# Fitting a Helical Minibinder to a Streptomyces Primase/Polymerase Domain Protein

A surface that mixes hydrocarbon, charged side chains and exposed backbone poses a chemical problem: a partner must cover the nonpolar parts without stranding the polar groups beside them. Here that surface spans a helix, neighboring strands and loops of a DNA primase/polymerase bifunctional N-terminal domain-containing protein from Streptomyces. The partner is a 69-residue minibinder.

Target sequence: MTSTLLPRTHPGCAWLTETLLDPSPAYAGWQRERLAPVPSTGIWRVVEAPLYPSIDALCVLRMSGNAGPVLGSSDARRAWWLVAAGTATLLADVPGAVVHPGGWVLDCPAPGIGAGGRTWLHPPYGTGLLTPARLLREALLDAREMEVMER

Starting binder: SAEELRRRFERKDPEAAREVSAIIRRQARRGNREAAYHVFEAFLVGLLGDDSPEFRRAVRELFLAIISA

Predicted complex (target, then binder):
């Protein structure tokens, strides 16, 4: 059994909270292995999209080395992608996508542990890599087109 | 062996991807969600390069396995 990193020492947790004035509520939730509220203040924004197209897009983006953090929920059938602030509006016209404003709270588990029906499909590793919004747009549109053809 | 499965997966063998999915689902059924996630992460970290549509579909099932766990 490999040791699970404590949230205070996990580089993904540190990165998610680095721009917050008060990260305590986030770490409190992660220490209890629950979803924690992480406001999108600073360098990233959340783009919410349909789960299955997001999984297909993620497969493509990982193979090209362009995947950044994305959280998924089977129950909600949704995924939450982190993209650079200022680029998120490029996804506004993607079918089923919701572009959340700055300050929107992402309820997420610590990387490496699922909670509340949510799992990081690609966790933040602490590197600061974000999915390029233009590539995410292309991947989601391509995934949507393939799904329609297979029906 | 585990080492052979990893080599097949890194060479984009769709059957290897399905075998990894089965391992994840088995760990999840036993209530071992952390172990399931560890397997998921160990196989997908650093995976790069071109793939076939068949391998991509098999990897899709791997994502479905972990999110259902």
């Amino acid at each position: 059994m490999t040791s699970t990193l404590l949230p205070r020492t996990h580089p993904g947790c540190a990165w998610l909270t680095e721009t917050l004035l008060d990260p305590s509520p986030a770490y409190a939730g992660w220490q209890r292995e629950r979803l924690a509220p992480v406001p999108s203040t600073g360098i990233w924004r959340v783009v919410e999209a349909p789960l299955y197209p997001s999984i297909d897009a993620l497969c493509v983006l990982r193979m090209s080395g362009n995947a950044g953090p994305v959280l998924g929920s089977s129950d909600a059938r949704r995924a939450w992608w982190l993209v650079a602030a200022g680029t998120a509006t490029l996804l506004a016209d993607v079918p089923g996508a919701v572009v959340h404003p700055g300050g929107w709270v992402l309820d997420c588990p610590a990387p490496g542990i699922g909670a509340g029906g949510r799992t990081w499909l690609h966790p933040p590793y602490g590197t600061g890599l974000l999915t390029p919004a233009r590539l995410l747009r292309e991947a989601l549109l391509d995934a949507r087109e393939m799904e329609v053809m297979e029906r | 062996s585990a080492e052979e499965l990893r080599r097949r997966f890194e060479r984009k063998d769709p059957e290897a991807a399905r075998e990894v999915s089965a391992i994840i689902r088995r760990q999840a059924r036993r209530g071992n969600r952390e172990a399931a996630y560890h397997v998921f992460e160990a196989f997908l970290v650093g995976l790069l390069g071109d793939d076939s549509p068949e391998f991509r579909r098999a990897v899709r099932e791997l994502f479905l396995a972990i999110i259902s766990a």

All structures and binding effects described here are computed predictions, not measurements. Residues belong to the binder unless identified as the target's.

The starting design engages through its third and fourth helices and the loop joining them. On helix 3, Tyr37 and Phe40 meet the target strand bearing Thr119 and Leu121. The loop lies by target Met63. On helix 4, Phe63 and Ile67 cover nonpolar surface, while Arg60 pairs with target Asp56.

## 1. Helix 3, the loop and Arg56

Against the target, the V45E + G46V + D51M + R56V form is predicted to perform far worse than the starting design. No reliable placement emerges. Of these positions, only Asp51 had a firm contact, with target Met63. Gly46 had none, but valine near a helix end may strain the turn that follows.

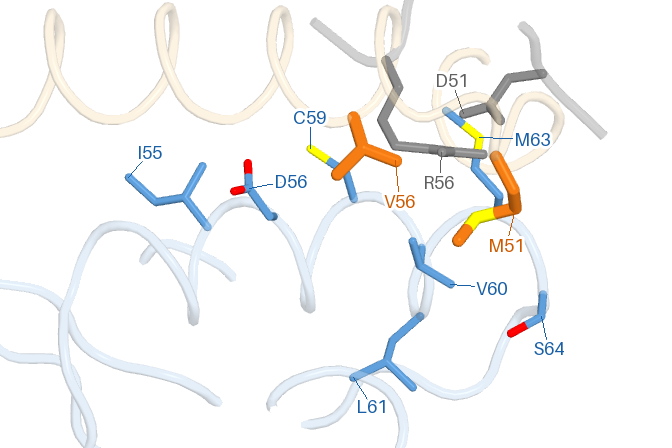
D51M and R56V overlaid on the earlier pose near target Cys59 and Met63, with old side chains gray, new ones orange and target residues blue. These views use one predicted model apiece and draw its polar contacts as dashes; only those that persist from model to model count as bonds in the text.

## 2. Two glutamates and an arginine

The E34Y + E41D + R56N variant is expected to bind far more weakly. It removes the like-charge pairing of Glu34 with target Glu33, yet docks only uncertainly. Glu41 and Arg56 merely grazed the target, so lost contacts explain little. Aspartate and asparagine may destabilize their helices.

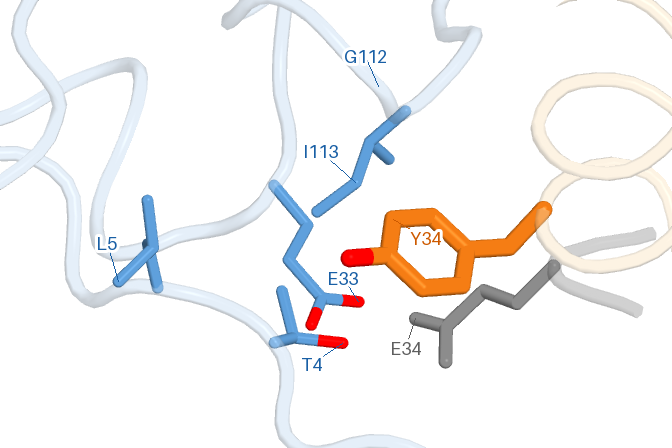
E34Y overlaid on the earlier pose near target Glu33 and Ile113.

## 3. Moving the aromatic rings

The predicted affinity of F40L + L47F + F63Y + I66H shows a steep decline. The binder shifts: Leu40 gives up the phenylalanine's contact with target Leu121, and Tyr37 leaves target Thr119 and Trp120. Tyr63 hydrogen-bonds to target Arg62 and His66 reaches target Thr119, apparently too little compensation.

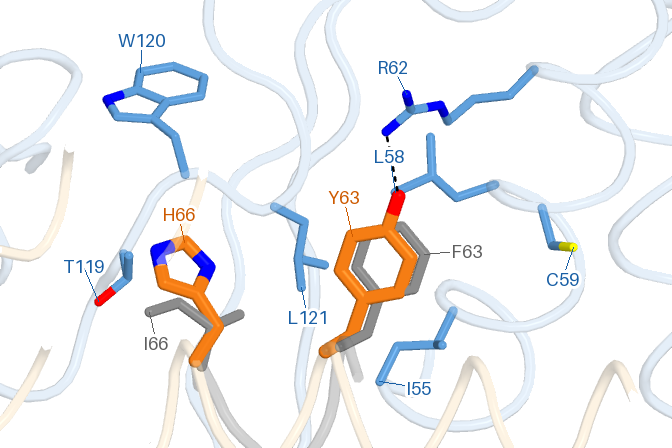
F63Y and I66H beside target Ile55, Arg62, Thr119 and Leu121.

## 4. Around the target strands

For modelled binding, F40Y + E41H + R60K + I67L is beneficial. Tyr40 keeps a ring against target Leu121 and adds a hydrogen bond to its backbone. His41 settles against target Gly112 and Pro123, Lys60 preserves the salt bridge, and Leu67 trades target Ser74 for Ile55.

Tyr37 loses its bond to target Trp120, and Phe63 its contact with target Leu121. The added contacts plausibly outweigh these losses, though no substitution can be credited alone. All four carry forward into the best design so far.

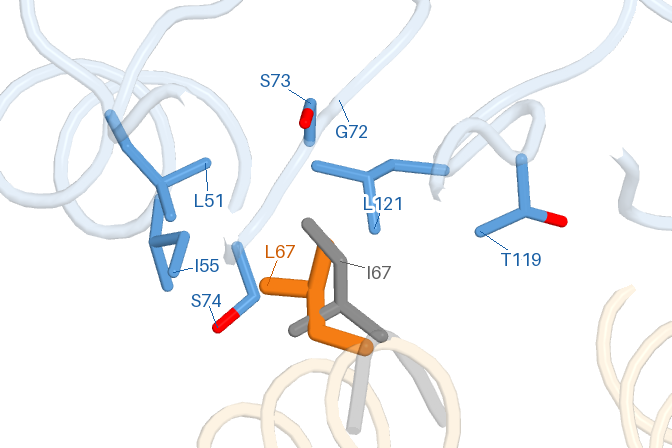
I67L among target Leu51, Ile55, Gly72 and Leu121.

## 5. Charges at positions 34 and 67

What E34K + L44I + L67D does to predicted binding is weaken it greatly. Leu67 occupied a nonpolar patch formed by target Leu51, Ile55 and Leu121, where a carboxylate would be costly to bury. In a shifted pose, Asp67 pairs with target Arg77 instead, and Lys34 with target Glu33. These salt bridges seem a poor exchange for the hydrophobic fit.

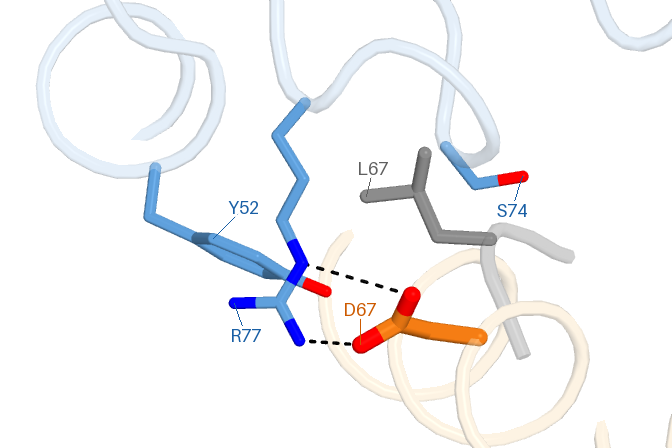
L67D with target Tyr52, Ser74 and Arg77, the old binder overlaid on the new pose.

## 6. Along helix 3 and into the loop

The E34D + Y37G + L44I + L47F form is computed to perform worse than the best design so far. Glycine gives up the ring that covered target Ile113, Gly114 and Thr119, and Asp34 puts negative charge near target Glu33. Ile44 gains a hold on target Arg62, but Phe47 and Asp51 lose theirs.

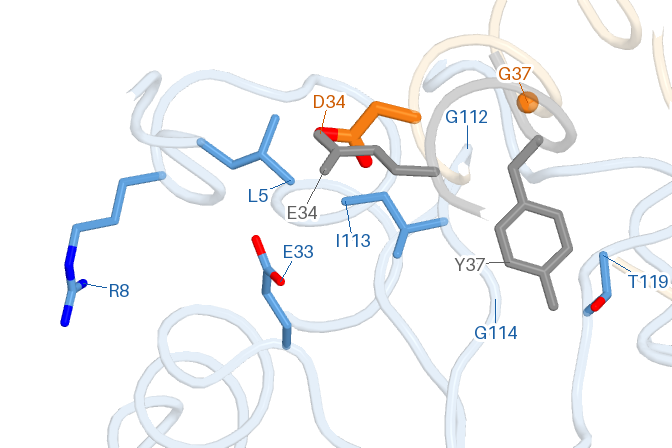
E34D and Y37G near target Glu33, Ile113 and Thr119.

## 7. Three aliphatic replacements

The H41L + V59I + L67V variant is predicted to bind much less well. Its placement is too uncertain to read. His41 had met target Pro123, Val59 target Arg62, and Leu67 the nonpolar patch; any of these fits may be disturbed.

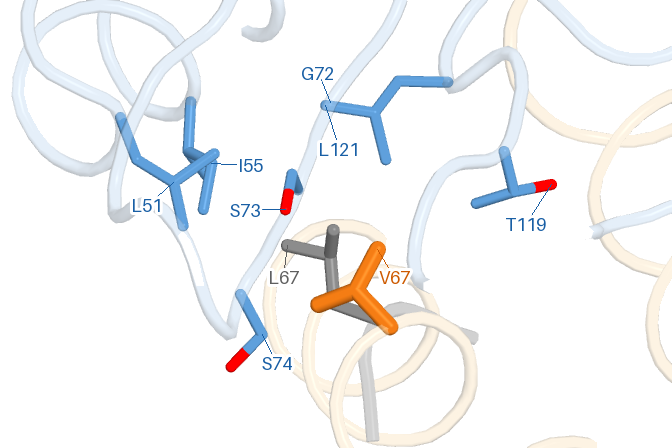
L67V overlaid on the earlier pose near target Leu51, Ile55 and Leu121.

## 8. Facing the end of the target helix

Computed affinity for L47F + G49I + R56S + V59I falls sharply, with no dependable complex. Leu47 had hydrogen-bonded through its backbone to target Arg62, and Arg56 had lain along target Cys59 and Met63. Serine lacks that reach, and isoleucine may resist a loop conformation that glycine allows.

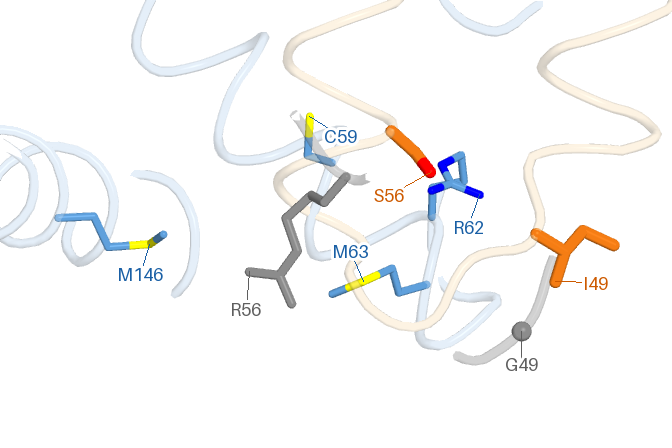
G49I and R56S overlaid on the earlier pose near target Cys59, Arg62 and Met63.

## 9. The start of helix 4

For predicted binding, F55D + R56L + V59R is strongly detrimental. The model settles on no clear arrangement. Val59 had rested against target Arg62, so arginine there could bring repulsion, while replacing Phe55 with a charge could upset the binder's own packing.

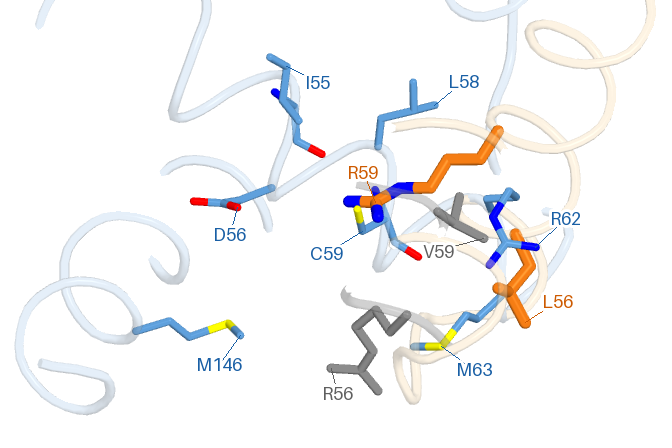
R56L and V59R overlaid on the earlier pose near target Cys59, Arg62 and Met63.

## 10. Trimming aromatic side chains

Y37F + F55L + F63L greatly weakens modelled binding and leaves the docking unresolved. Tyr37 had covered the target loop at Ile113, and Phe63 had spanned target Ile55, Leu58 and Cys59. Leucine may underfill the latter space, although the cause is not isolated.

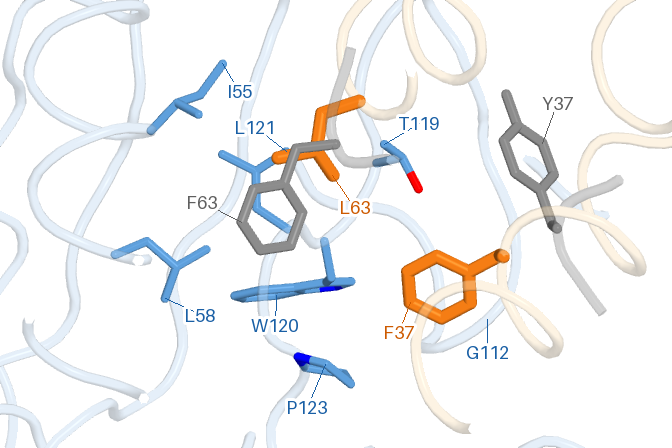
Y37F and F63L with target Ile55, Leu58, Thr119 and Leu121.

## 11. Along helix 4

Against the target, the V59A + K60V + I66L form is expected to perform far worse. No trustworthy pose results. Valine cannot reproduce the salt bridge from Lys60 to target Asp56, and alanine offers target Arg62 less surface.

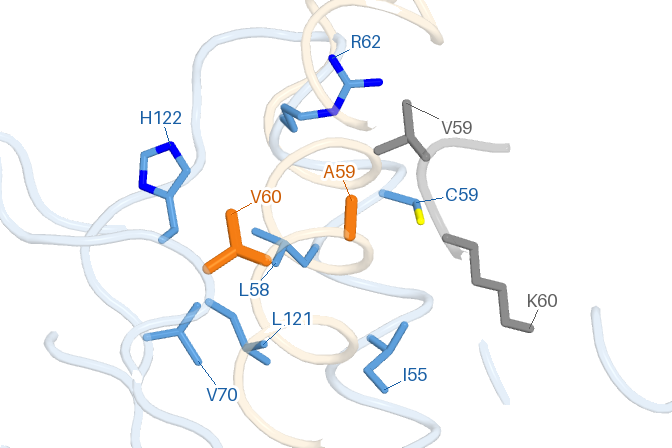
K60V and V59A overlaid on the earlier pose near target Ile55, Cys59 and Arg62.

## 12. A histidine and two aspartates

The H41Y + D50L + D51I variant binds far more weakly in the prediction, without a well-defined position. Asp51 had formed a salt bridge with target Arg62, and the loop may also need its polar side chains for solvation. Tyrosine could crowd the space His41 occupied beside target Pro123.

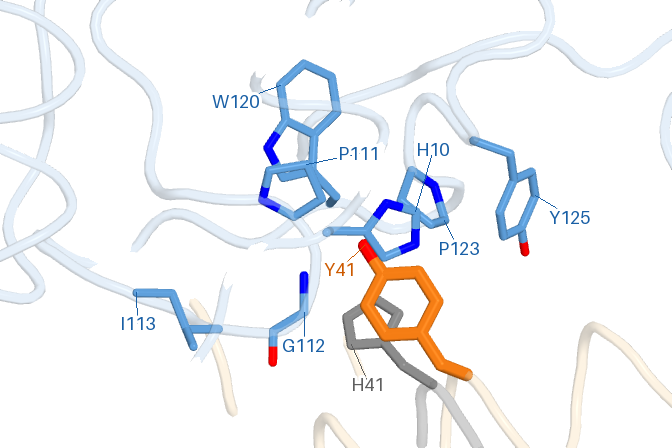
H41Y overlaid on the earlier pose near target Gly112, Pro123 and Tyr125.

## 13. Positions 34, 45 and 64

The predicted affinity of E34R + V45A + L64R is an improvement over the best design so far. Arg34 forms a salt bridge with target Glu33 and leans against target Ile113, a natural use of its charged tip and hydrocarbon stem. Ala45 exchanges contact with target Tyr125 for a backbone hydrogen bond to target Arg62. Arg64, like the leucine before it, touches target Tyr52.

Arg33 and Tyr37 gain hydrogen bonds to the backbone of target Gly114, and Tyr37 also bonds to target Thr119, while Asp51 loses its salt bridge. Helix 3 appears better seated, and all three substitutions carry forward.

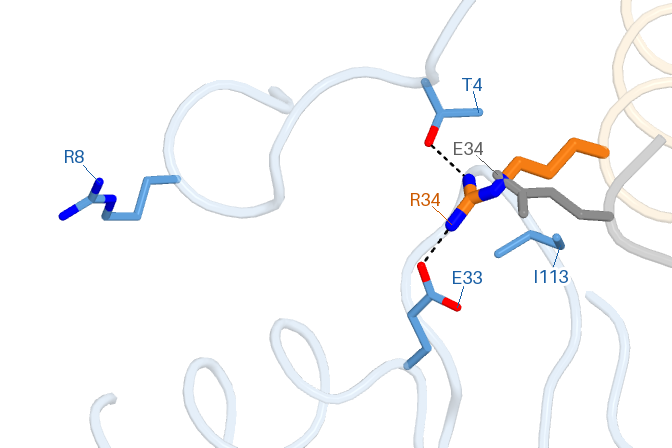
E34R beside target Glu33 and Ile113.

## 14. Around the target's Met63

For modelled binding, L47F + F55M + R56M is detrimental. Positions 47 and 55 both lose target Met63, although Met56 reaches it. Farther away, Arg33 and Tyr37 lose their bonds to target Gly114, suggesting that changes near the loop affect how helix 3 sits.

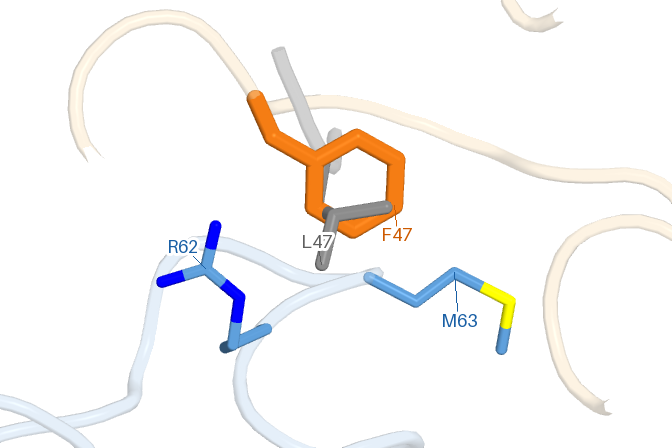
L47F beside target Arg62 and Met63.

## 15. Position 34 and the loop

R34V + L47Y + G49I is predicted to weaken binding severely. Val34 reaches neither target Glu33 nor Ile113. Tyr47 only brushes target Arg62, and Ile49 lacks the backbone hydrogen bond that glycine made with target Met63. Two separate regions thus loosen together.

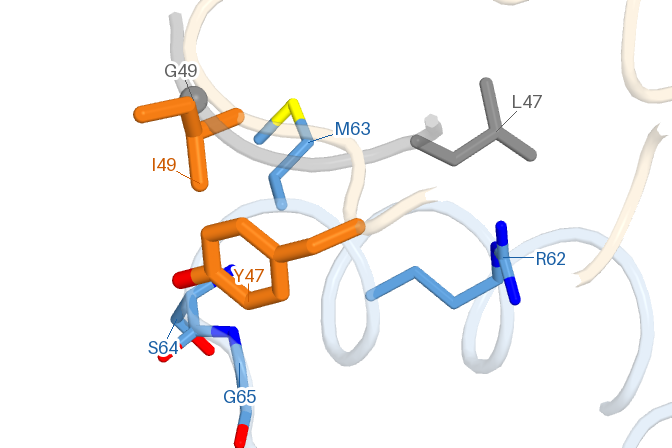
L47Y and G49I near target Arg62, Met63 and Ser64.

## 16. Both contact helices

The Y37F + H41E + K60R + L67V form is computed to perform on a par with the best design so far, which is retained. Phe37 loses the tyrosine's hydrogen bonds but still covers target Ile113 and Thr119. Glu41 bonds to target His10, Arg60 keeps the salt bridge, and Val67 remains against target Leu51 and Leu121.

Y37F and L67V are therefore tolerated in this setting, which cautions against blaming either alone for trials 10 and 7.

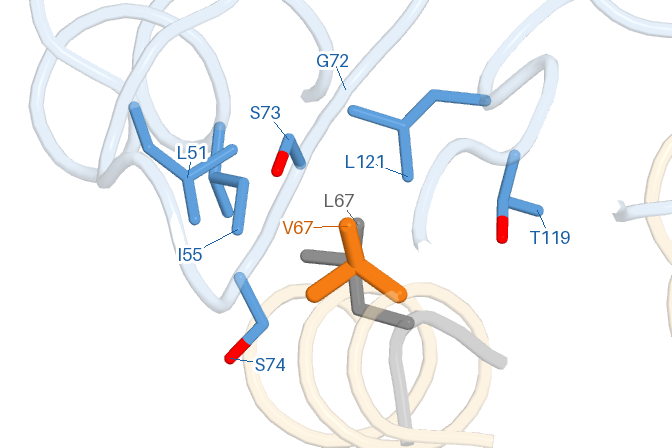
L67V among target Leu51, Gly72, Ser73 and Leu121.

## 17. Replacing charges and a loop leucine

The R33Q + L48G + D51N + R56M variant is expected to bind much more weakly. Gln33 loses the bond to target Gly114, Asn51 only skims target Met63, and Tyr37 loses its hydrogen bonds. Gly48 and Met56 gain contacts with target Arg62, apparently without offsetting the looser helix 3.

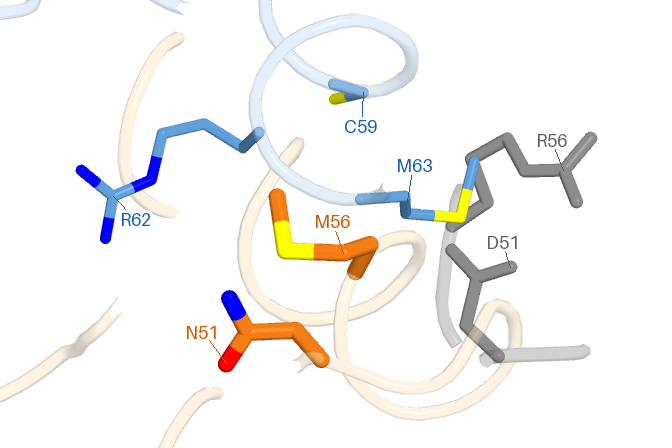
R56M and D51N near target Cys59, Arg62 and Met63.

## The resulting design

The best design overall comes from trial 13 and carries E34R + F40Y + E41H + V45A + R60K + L64R + I67L. It is predicted to bind far better than the start, with a confidently modelled interface.

Final binder: SAEELRRRFERKDPEAAREVSAIIRRQARRGNRRAAYHVYHAFLAGLLGDDSPEFRRAVKELFRAILSA

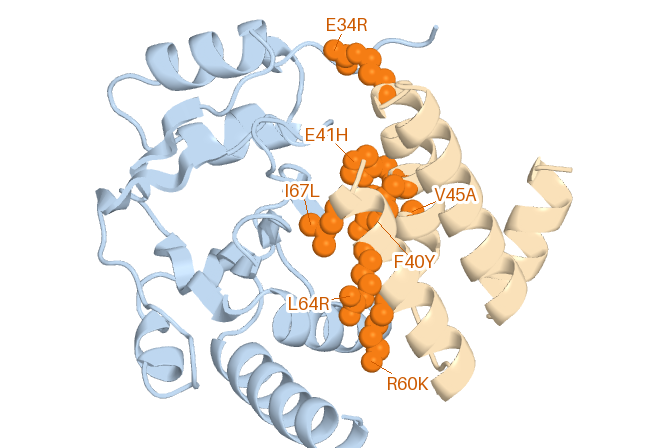
The final complex, with the target pale blue, the binder pale orange and side chains changed from the start as orange spheres.

## What the target asks of a binder

The predictions favor a nonpolar center: Phe63 against the target helix, an aliphatic residue at 67 by target Leu51 and Leu121, and aromatic rings at 37 and 40 along the target strand. Tyr40 also bonds to target backbone, whereas the hydroxyl at 37 appears dispensable.

Around this center, they favor arginine at 34 facing target Glu33, and lysine or arginine at 60 facing target Asp56. Backbone hydrogen bonds from Leu44, Ala45, Leu47 and Gly49 hold the target helix at Arg62 and Met63.

They disfavor charge at 67, removal of the ring at 37, 40 or 63, aromatics at 47 and bulk at 49. Every variant altering Asp51, Arg56 or Val59 also fares worse. Because substitutions always come in groups, these preferences are inferences rather than isolated effects.